Designing a minibinder against Fusarium ribonuclease T2

The target is ribonuclease T2 from Fusarium, an RNA-cleaving enzyme, and the sequence used may be one domain of it. Its binding site is made mostly of loops and mixes hydrophobic, polar and charged side chains. The binder is a helical protein of 63 residues. All structures and outcomes here are computed predictions, and none comes from an experiment.

Target sequence: MASLQVLSLITAATSVVALAGTPNVYAGGRRSSCYDDTAADNTCCYLSPARLLQTQVWDTRPVTGPLDSWTIHGLWPIHNDGSLPTNCDTNRTYTNITQILYHAGAEETIDEMNNLWESPDGDNDKLWQDEWATHGTCFSTLDPACYTNYEVTEEAVPYFKKAVSLFKRLPTYDWLRDVGIIPSYSMLYHLSDIQSALEKQHGSRVSLRCAGQRLQEIGYHFNVTGTLQNGFFTDSGAIGDWGDCPKLVLYEPKGESKKAVFKFETFHPHTAADVEDL

Starting binder: MTKKEKEIIQLVEELIPKLINILKIIEKNKKNGKIDEDDREEIKVLLKLMDEIIEDIEEIEKE

Predicted structure:
Amino acid sequence: MASLQVLSLITAATSVVALAGTPNVYAGGRRSSCYDDTAADNTCCYLSPARLLQTQVWDTRPVTGPLDSWTIHGLWPIHNDGSLPTNCDTNRTYTNITQILYHAGAEETIDEMNNLWESPDGDNDKLWQDEWATHGTCFSTLDPACYTNYEVTEEAVPYFKKAVSLFKRLPTYDWLRDVGIIPSYSMLYHLSDIQSALEKQHGSRVSLRCAGQRLQEIGYHFNVTGTLQNGFFTDSGAIGDWGDCPKLVLYEPKGESKKAVFKFETFHPHTAADVEDL
Amino acid sequence: MTKKEKEIIQLVEELIPKLINILKIIEKNKKNGKIDEDDREEIKVLLKLMDEIIEDIEEIEKE
């Protein structure tokens, strides 16, 4: 009987061979954003910046969504110096993400996003619009100029699909649970134990952010070779200034709604101002 | 029950496990005859979290 590691390697090898010989799956054989991958500086074929992070939040008072799972904050390109490009195309600030995905036939993705990508105030489509406008417009391989026969909004679909698919490969709740780190109103965990548990699974150090003593946000970093849509993702060590988690953290159970204490803007890693108390 | 009363009860339910844990740590250190430094830090953090809950209750009472 093959081990899970051996089976994973066989599956990965099969996928690599299949990708090398597989026709473009978009729009009847059109290559959606990459037509000449022999030029290493072609930003339609090689993501620039080539680094990104998948961010997840632990909202202790969710209006909707799962009680025993982390949820998506976003998928963010990031420069090697830890700064984030943002709002890279104000002409592509789409306001109807659910409708865009529905018309693209991505109904399964919509269903997943409604369970996995939750706004603290329950207005999930607004969160998705903001994450696309702020971060999604900054992925170079999604630039409309990269597409032949471009259809308005088509480039947003792979952004949301990738955010969801990558998140599903990063089951933070289960990884912490596997080492005995479970939500508790009384148990305090060492930050180093949380980091070690997640680093073991991800392959590299993760970003951690807290609201005071409460564990709140995790960022998983990657380098991408190729496109966002179809590229090869390699784990990467955390960069940027996230650090204000204390040595002992409370991993607080999710409860019923009360006063909202969770706001995305207060721990967004874009500026040093985001680390000041508000 | 009112919305305020439900919120306060939930905060008390979050408070109680922290107090119980503090009491368990105290009992352990008394049995050992000395204060463990890691246990002292844990008690400090639990007390800080309890103070935050008490402040939240007071704020709800003002609303």
């Amino acid at each position: 009987m093959a081990s899970l590691q051996v089976l994973s390697l066989i599956t990965a090898a099969t996928s690599v061979v299949a990708l090398a010989g597989t026709p473009n799956v978009y729009a009847g054989g059109r290559r959606s954003s990459c037509y000449d991958d022999t030029a290493a500086d072609n930003t339609c074929c090689y993501l620039s910046p080539a680094r990104l992070l998948q961010t997840q939040v632990w909202d202790t008072r969710p209006v909707t969504g799962p009680l025993d799972s982390w949820t998506i904050h976003g998928l963010w390109p990031i420069h090697n110096d830890g700064s984030l490009p943002t709002n890279c195309d104000t002409n592509r600030t789409y306001t109807n993400i659910t409708q865009i995905l529905y018309h693209a036939g991505a109904e399964e993705t919509i269903d997943e996003m409604n369970n996995l990508w939750e706004s603290p105030d329950g207005d999930n489509d607004k969160l998705w619009q903001d994450e696309w406008a702020t971060h999604g417009t900054c992925f170079s391989t999604l630039d409309p100029a990269c597409y032949t026969n471009y259809e308005v909004t088509e480039e947003a679909v792979p952004y949301f699909k990738k955010a969801v698919s990558l998140f599903k490969r990063l089951p933070t709740y289960d990884w912490l649970r596997d080492v005995g780190i479970i939500p508790s109103y009384s148990m305090l965990y060492h930050l180093s134990d949380i980091q070690s548990a997640l680093e073991k699974q991800h392959g590299s150090r993760v970003s951690l952010r807290c609201a005071g003593q409460r564990l709140q946000e995790i960022g998983y970093h990657f380098n991408v070779t190729g496109t966002l849509q179809n590229g090869f993702f390699t784990d990467s060590g955390a960069i940027g200034d996230w650090g204000d988690c204390p040595k002992l953290v409370l991993y607080e159970p999710k409860g019923e709604s009360k006063k909202a204490v969770f706001k995305f803007e207060t721990f967004h890693p874009h500026t040093a101002a985001d680390v000041e108390d508000l | 029950m009112t919305k305020k009363e439900k919120e306060i009860i939930q905060l008390v339910e979050e408070l109680i496990p922290k107090l119980i844990n503090i009491l368990k740590i105290i009992e352990k250190n008394k049995k050992n005859g000395k204060i463990d430094e890691d246990d002292r830090e844990e008690i400090k953090v639990l007390l800080k979290l309890m103070d935050e809950i008490i402040e939240d209750i007071e704020e709800i009472e003002k609303e």

At the start, the binder's first helix lies against the target's Arg61, Tyr185 and Ser186. Its second helix meets the target's Leu188, Gln213, Arg214, Leu248 and Leu250. In each round, a script makes substitutions in the best design so far, the incumbent, and the variant is compared with it.

1. What happens with serine in place of the binder's Asn21 and aspartate in place of Glu59? The variant ranks about the same, so the incumbent stays. In the first helix, Asn21 forms a hydrogen bond to the backbone of the target's Ser186, which the shorter serine only grazes. Position 59 has no lasting target contact either way. The pose shifts and the binder's Leu46 comes against Ser186, perhaps making up for the lost bond.

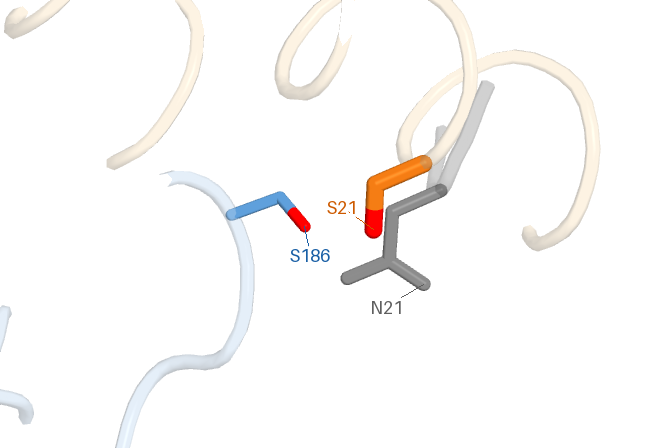
Serine in place of Asn21 near the target's Ser186, with the old side chain gray, the new one orange and the target blue. In every panel, a dashed line is a polar contact in that particular model; the text follows the consensus of the predictions, so the two can differ.

2. How does the binder fare with serine in place of Glu13 and arginine in place of Asn21? It is predicted to bind better and becomes the incumbent, carrying both substitutions forward. In a shifted pose, the long arginine rests against the target's Ser186 where asparagine had a hydrogen bond. Position 13 stays clear of the target, so arginine is the likelier cause, though this round cannot separate the two.

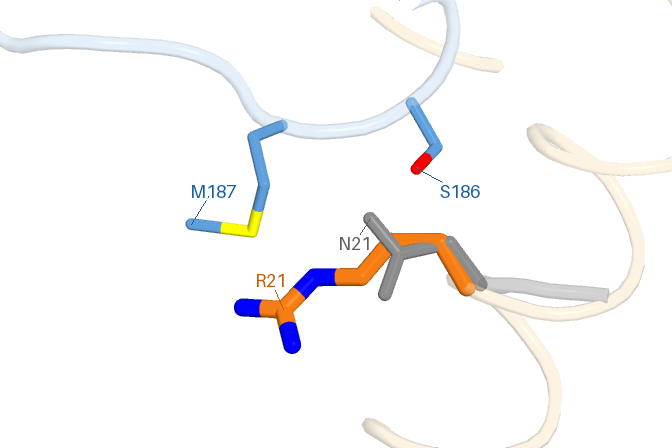
Arginine in place of Asn21, with the target's Ser186 and Met187.

3. What comes of threonine in place of the binder's Val45 and glutamine in place of Leu49? By the model, the variant is far less likely to bind, and it is dropped. In the incumbent's second helix, Val45 sits against the target's Leu188 and Gln213, and Leu49 against Gln213 and Leu250. The variant cannot be placed reliably on the target. Polar groups probably suit this leucine-rich patch poorly, but neither substitution can be blamed alone.

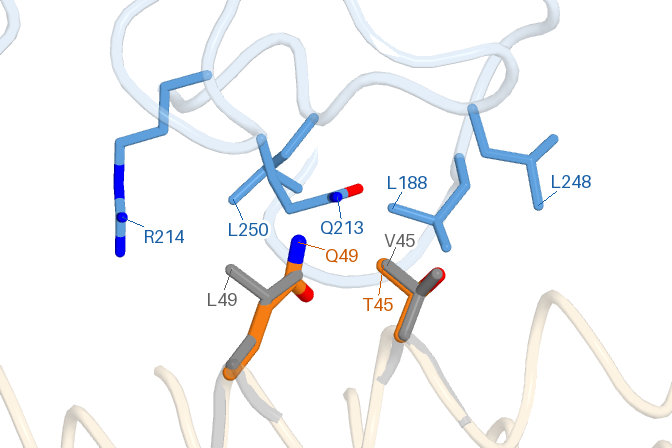
Threonine in place of Val45 and glutamine in place of Leu49, overlaid on the earlier pose, with the target's Leu188, Gln213, Arg214, Leu248 and Leu250.

4. What about isoleucine in place of both Leu11 and Glu41 in the binder? This pair ranks worse and is not kept. The pose moves, and position 11 loses its faint contact with the target's Lys258. Isoleucine at 41 only brushes the target's Leu248, as glutamate did. Such small changes in contact do not explain the decline.

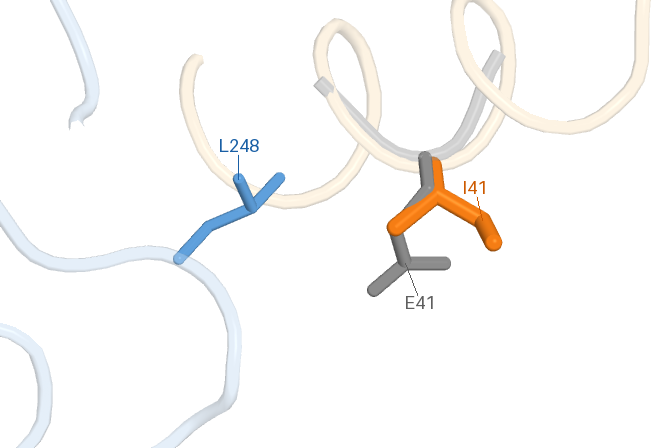
Isoleucine in place of Glu41, beside the target's Leu248.

5. How does the binder respond to asparagine in place of Glu14 and threonine in place of Leu49? Predicted binding is far worse, and the incumbent stands. Asparagine still lies against the target's Tyr185 but gives up the salt bridge to Arg61. Threonine keeps the target's Leu250 but loses Gln213. The shifted pose adds a salt bridge from the binder's Lys18 to the target's Glu252, without rescuing the design. Both variants with a polar residue at 49 have now ranked far worse, which suggests a need for hydrophobic bulk, although each carries a second substitution.

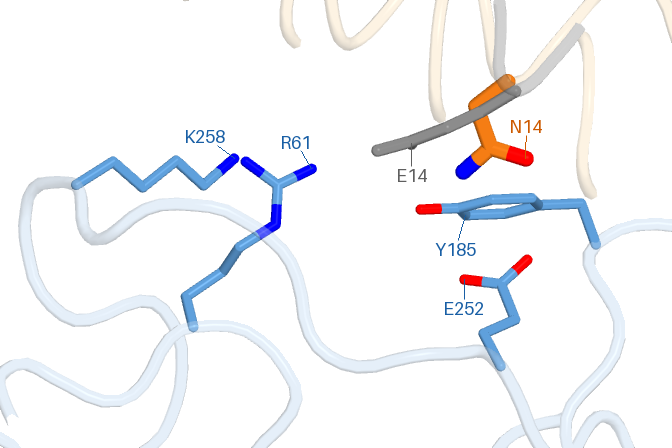
Asparagine in place of Glu14, with the target's Arg61, Tyr185, Glu252 and Lys258.

6. What does isoleucine in place of the binder's Arg21 do? It ranks far worse, so arginine stays. Arginine rests against the target's Ser186, while isoleucine hardly reaches it. A branched, nonpolar side chain seems a poor match for this polar loop residue. Lost contact alone cannot be the reason, since serine also made little contact in round 1 with no apparent penalty.

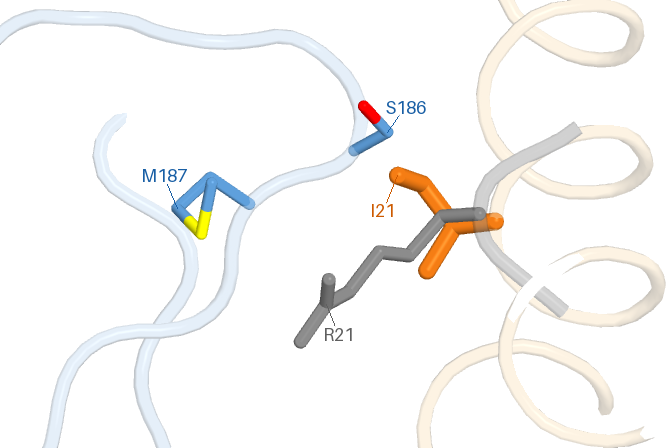
Isoleucine in place of Arg21, with the target's Ser186 and Met187.

7. What follows from serine in place of the binder's Glu7 and aspartate in place of Glu14? The variant is less likely to bind, by the model, and is set aside. Serine weakens the contact that Glu7 makes with the target's Lys258. Aspartate forms a salt bridge with that lysine, but loses the target's Arg61 and Tyr185 while staying near the like charge of Glu252. It may be too short to reach Tyr185, though either substitution could account for the result.

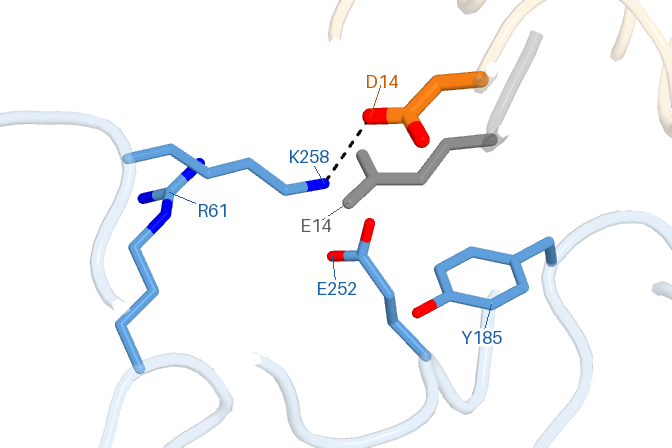
Aspartate in place of Glu14, with the target's Arg61, Tyr185, Glu252 and Lys258.

8. Where does methionine in place of Leu46 leave the binder? It is predicted to bind worse, and leucine is retained. In the second helix, Leu46 lies against the target's Leu188, and methionine touches both Leu188 and Ser186. The wider contact brings no benefit, perhaps because the flexible methionine fits less snugly and costs more to hold still.

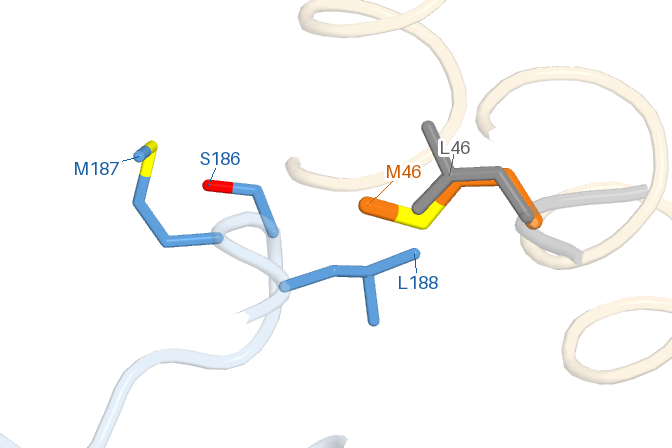
Methionine in place of Leu46, with the target's Ser186, Met187 and Leu188.

9. What is the effect of arginine in place of the binder's Lys18? The design ranks worse, leaving the incumbent unchanged. Both side chains form a hydrogen bond to the backbone of the target's Tyr185, but arginine trades packing against that tyrosine for contact with Ser186. It gains a salt bridge to the target's Glu252 and also approaches the positive Arg214. That repulsion and the lost packing may outweigh the new bridge.

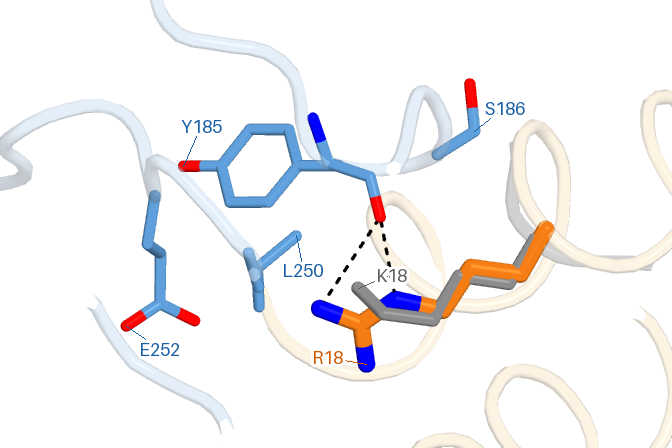
Arginine in place of Lys18, with the target's Tyr185, Ser186, Leu250 and Glu252.

10. How does isoleucine in place of the binder's Pro17 turn out? It is predicted to bind about as well, and proline stays. Both sit against the target's Tyr185, and isoleucine also reaches Ser186. Either nonpolar side chain appears to be an adequate partner for the tyrosine.

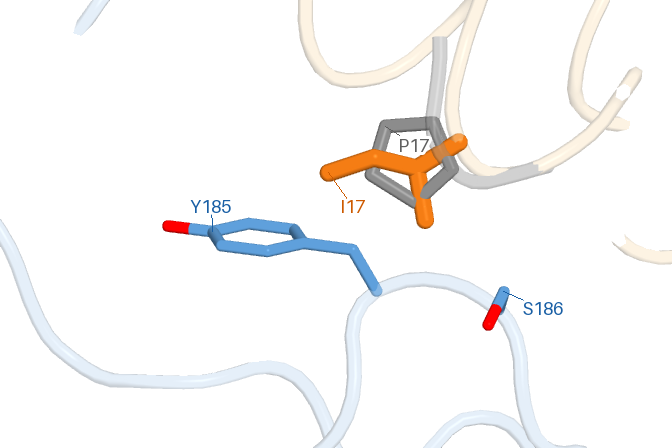
Isoleucine in place of Pro17, with the target's Tyr185 and Ser186.

11. What happens with histidine in place of the binder's Pro17 and phenylalanine in place of Val45? The variant ranks far worse and is discarded. In the incumbent, Pro17 meets the target's Tyr185 and Val45 meets Leu188 and Gln213, but the model finds no dependable arrangement for the variant. Rings this large may crowd the interface, and either one could be responsible.

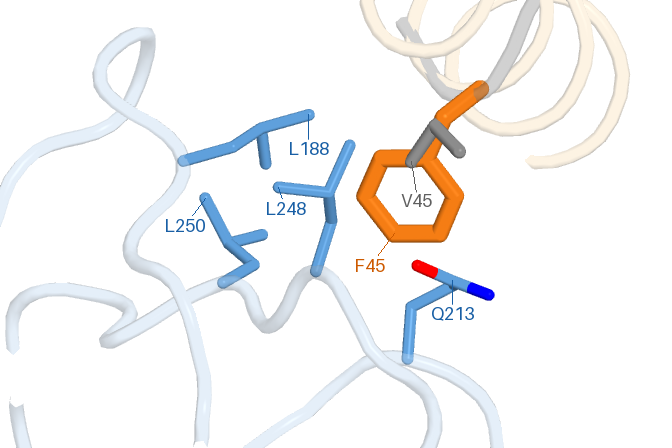
Phenylalanine in place of Val45, overlaid on the earlier pose, with the target's Leu188, Gln213, Leu248 and Leu250.

12. What about aspartate in place of the binder's Glu7 and methionine in place of Glu52? The model rates this variant less likely to bind, so neither is adopted. As the pose shifts, position 7 leaves the target's Lys258 and just skims Ser257. The uncharged methionine cannot keep Glu52's salt bridge to the target's Arg214 and makes only faint contact with it. Either loss could matter.

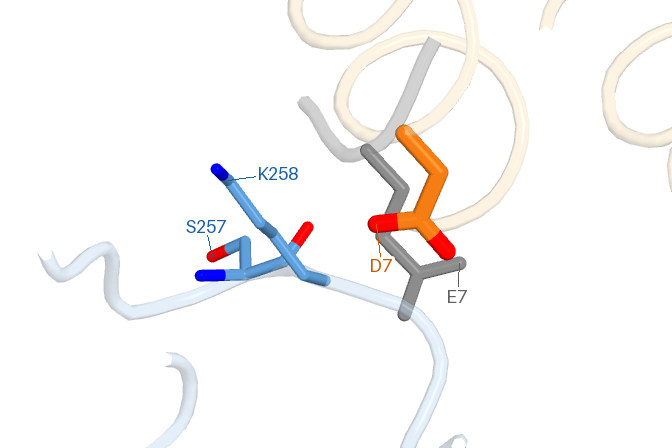
Aspartate in place of Glu7, with the target's Ser257 and Lys258.

13. What does lysine in place of the binder's Glu42 bring? The variant is predicted to bind better and takes over as the incumbent. Glutamate only grazes the target's Leu188 and Leu248, whereas lysine settles against both, probably using the hydrocarbon stretch of its side chain. Elsewhere, the binder's Arg21 gains a hydrogen bond to the target's Ser186, Asp38 gains one to His190, and Val45 now meets Leu248. Lysine makes no salt bridge to the target, so closer packing is the more plausible explanation.

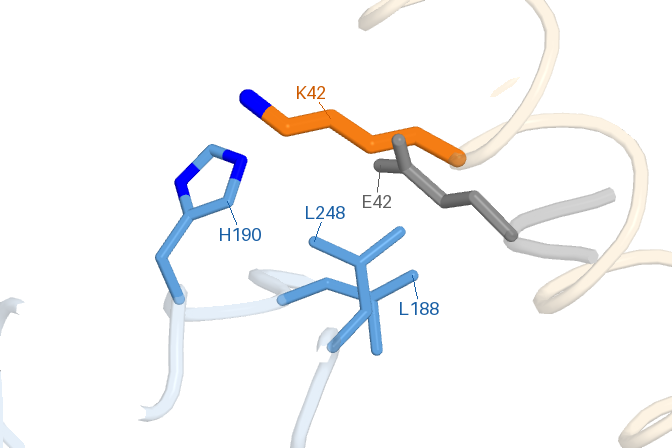
Lysine in place of Glu42, with the target's Leu188, His190 and Leu248.

14. How does the binder do with leucine in place of Glu14? It ranks about level with the incumbent, which is kept. In a shifted pose, leucine maintains contact with the target's Tyr185, shedding both the salt bridge to Arg61 and the like-charge encounter with Glu252. Those two effects may roughly cancel. The bridge looks dispensable, which points further toward position 49 as the trouble in round 5.

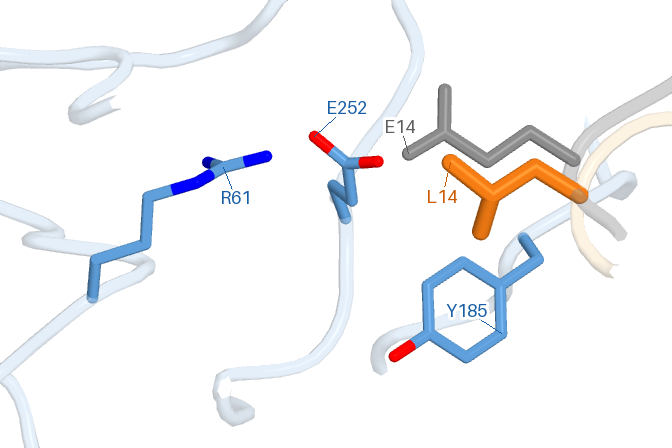
Leucine in place of Glu14, with the target's Arg61, Tyr185 and Glu252.

15. What results from valine in place of the binder's Leu46? Predicted binding is worse, and the substitution is dropped. In this incumbent, Leu46 touches the target's Ser186 and Leu188, but the shorter valine reaches only Leu188. The binder's Val45 also loses the target's Leu248, while Gln10 picks up Glu256. Together with the methionine result, this suggests that leucine's shape matters as well as its hydrophobicity.

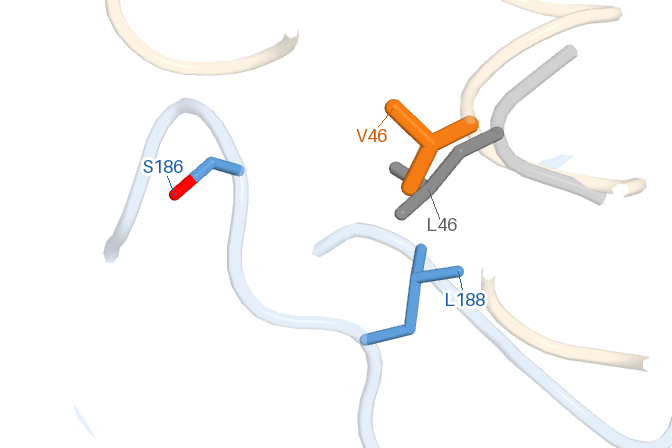
Valine in place of Leu46, with the target's Ser186 and Leu188.

16. What comes of alanine in place of both Lys6 and Leu46 in the binder? The variant is far less likely to bind, by the model, and the incumbent holds. Position 6 has no lasting target contact before or after. Alanine at 46 loses the target's Ser186 and Leu188, the pose moves, and the binder's Val45 parts from Leu248. Removing the leucine is the probable cause, given the other results at 46, though alanine is not tested there alone.

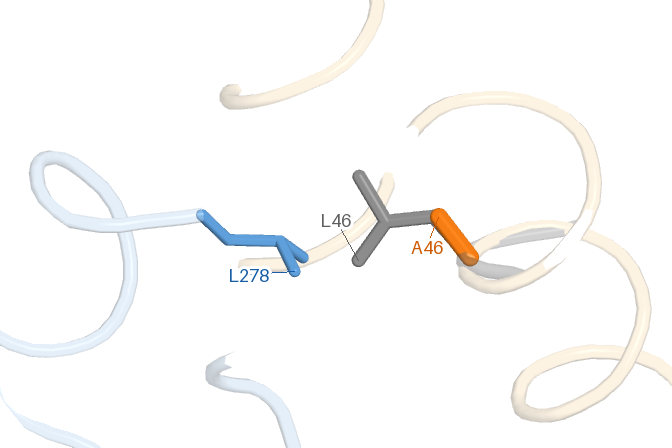
Alanine in place of Leu46, with the old binder overlaid on the new pose and the target's Leu278 drawn.

17. How does proline in place of the binder's Lys42 fare? It ranks far worse, so lysine remains. Proline keeps the target's Leu248 but misses Leu188. The binder's Asp38 loses its hydrogen bond to the target's His190, and Val45 loses Leu248. Proline lacks both lysine's reach and a backbone amide hydrogen, so it may also disturb the second helix.

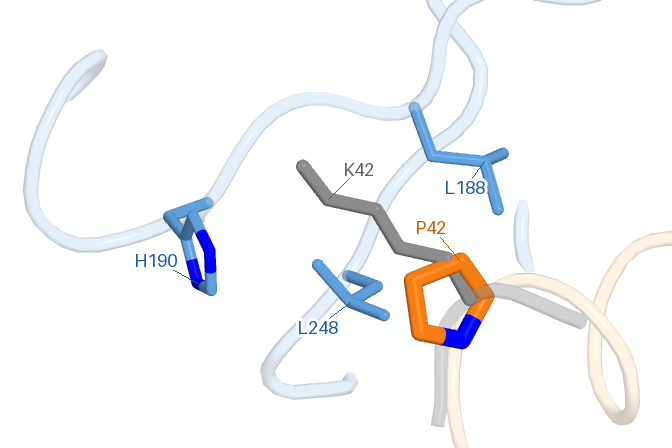
Proline in place of Lys42, with the target's Leu188, His190 and Leu248.

The best design overall comes from round 13, with serine in place of Glu13, arginine in place of Asn21 and lysine in place of Glu42. It is predicted to bind far better than the starting binder, and its interface is modelled with confidence.

Final binder: MTKKEKEIIQLVSELIPKLIRILKIIEKNKKNGKIDEDDREKIKVLLKLMDEIIEDIEEIEKE

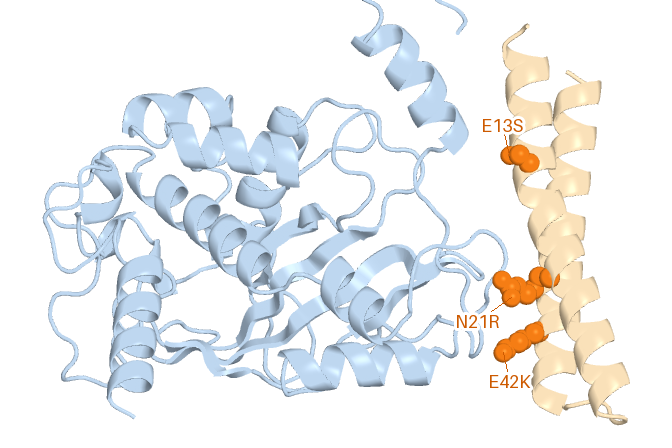
The whole final complex, with the target pale blue, the binder pale orange and the side chains that differ from the start as orange spheres.

What, then, does this target want from a binder? On the second helix, the predictions favor aliphatic packing against the target's Leu188, Gln213, Leu248 and Leu250. The evidence is clearest for leucine at binder position 46 and lysine at 42. Val45 and Leu49 also appear important, though they were changed only alongside other residues. The binder's Asp38 adds a hydrogen bond to the target's His190.

On the first helix, the predictions favor a long, polar arginine at 21 for the target's Ser186 and Met187, and lysine at 18 for Tyr185 and its backbone. That tyrosine also accepts proline or isoleucine at binder position 17, and glutamate or leucine at 14.

The predictions argue against isoleucine at binder position 21, arginine at 18, proline at 42, and smaller or more flexible side chains at 46. Less certainly, they disfavor polar residues at 45 and 49, large rings at 17 and 45, and shortened acidic residues at 7 and 14. An extra contact or salt bridge does not by itself improve predicted binding, and the fit against the target's leucines and its Tyr185 loop appears to count for more.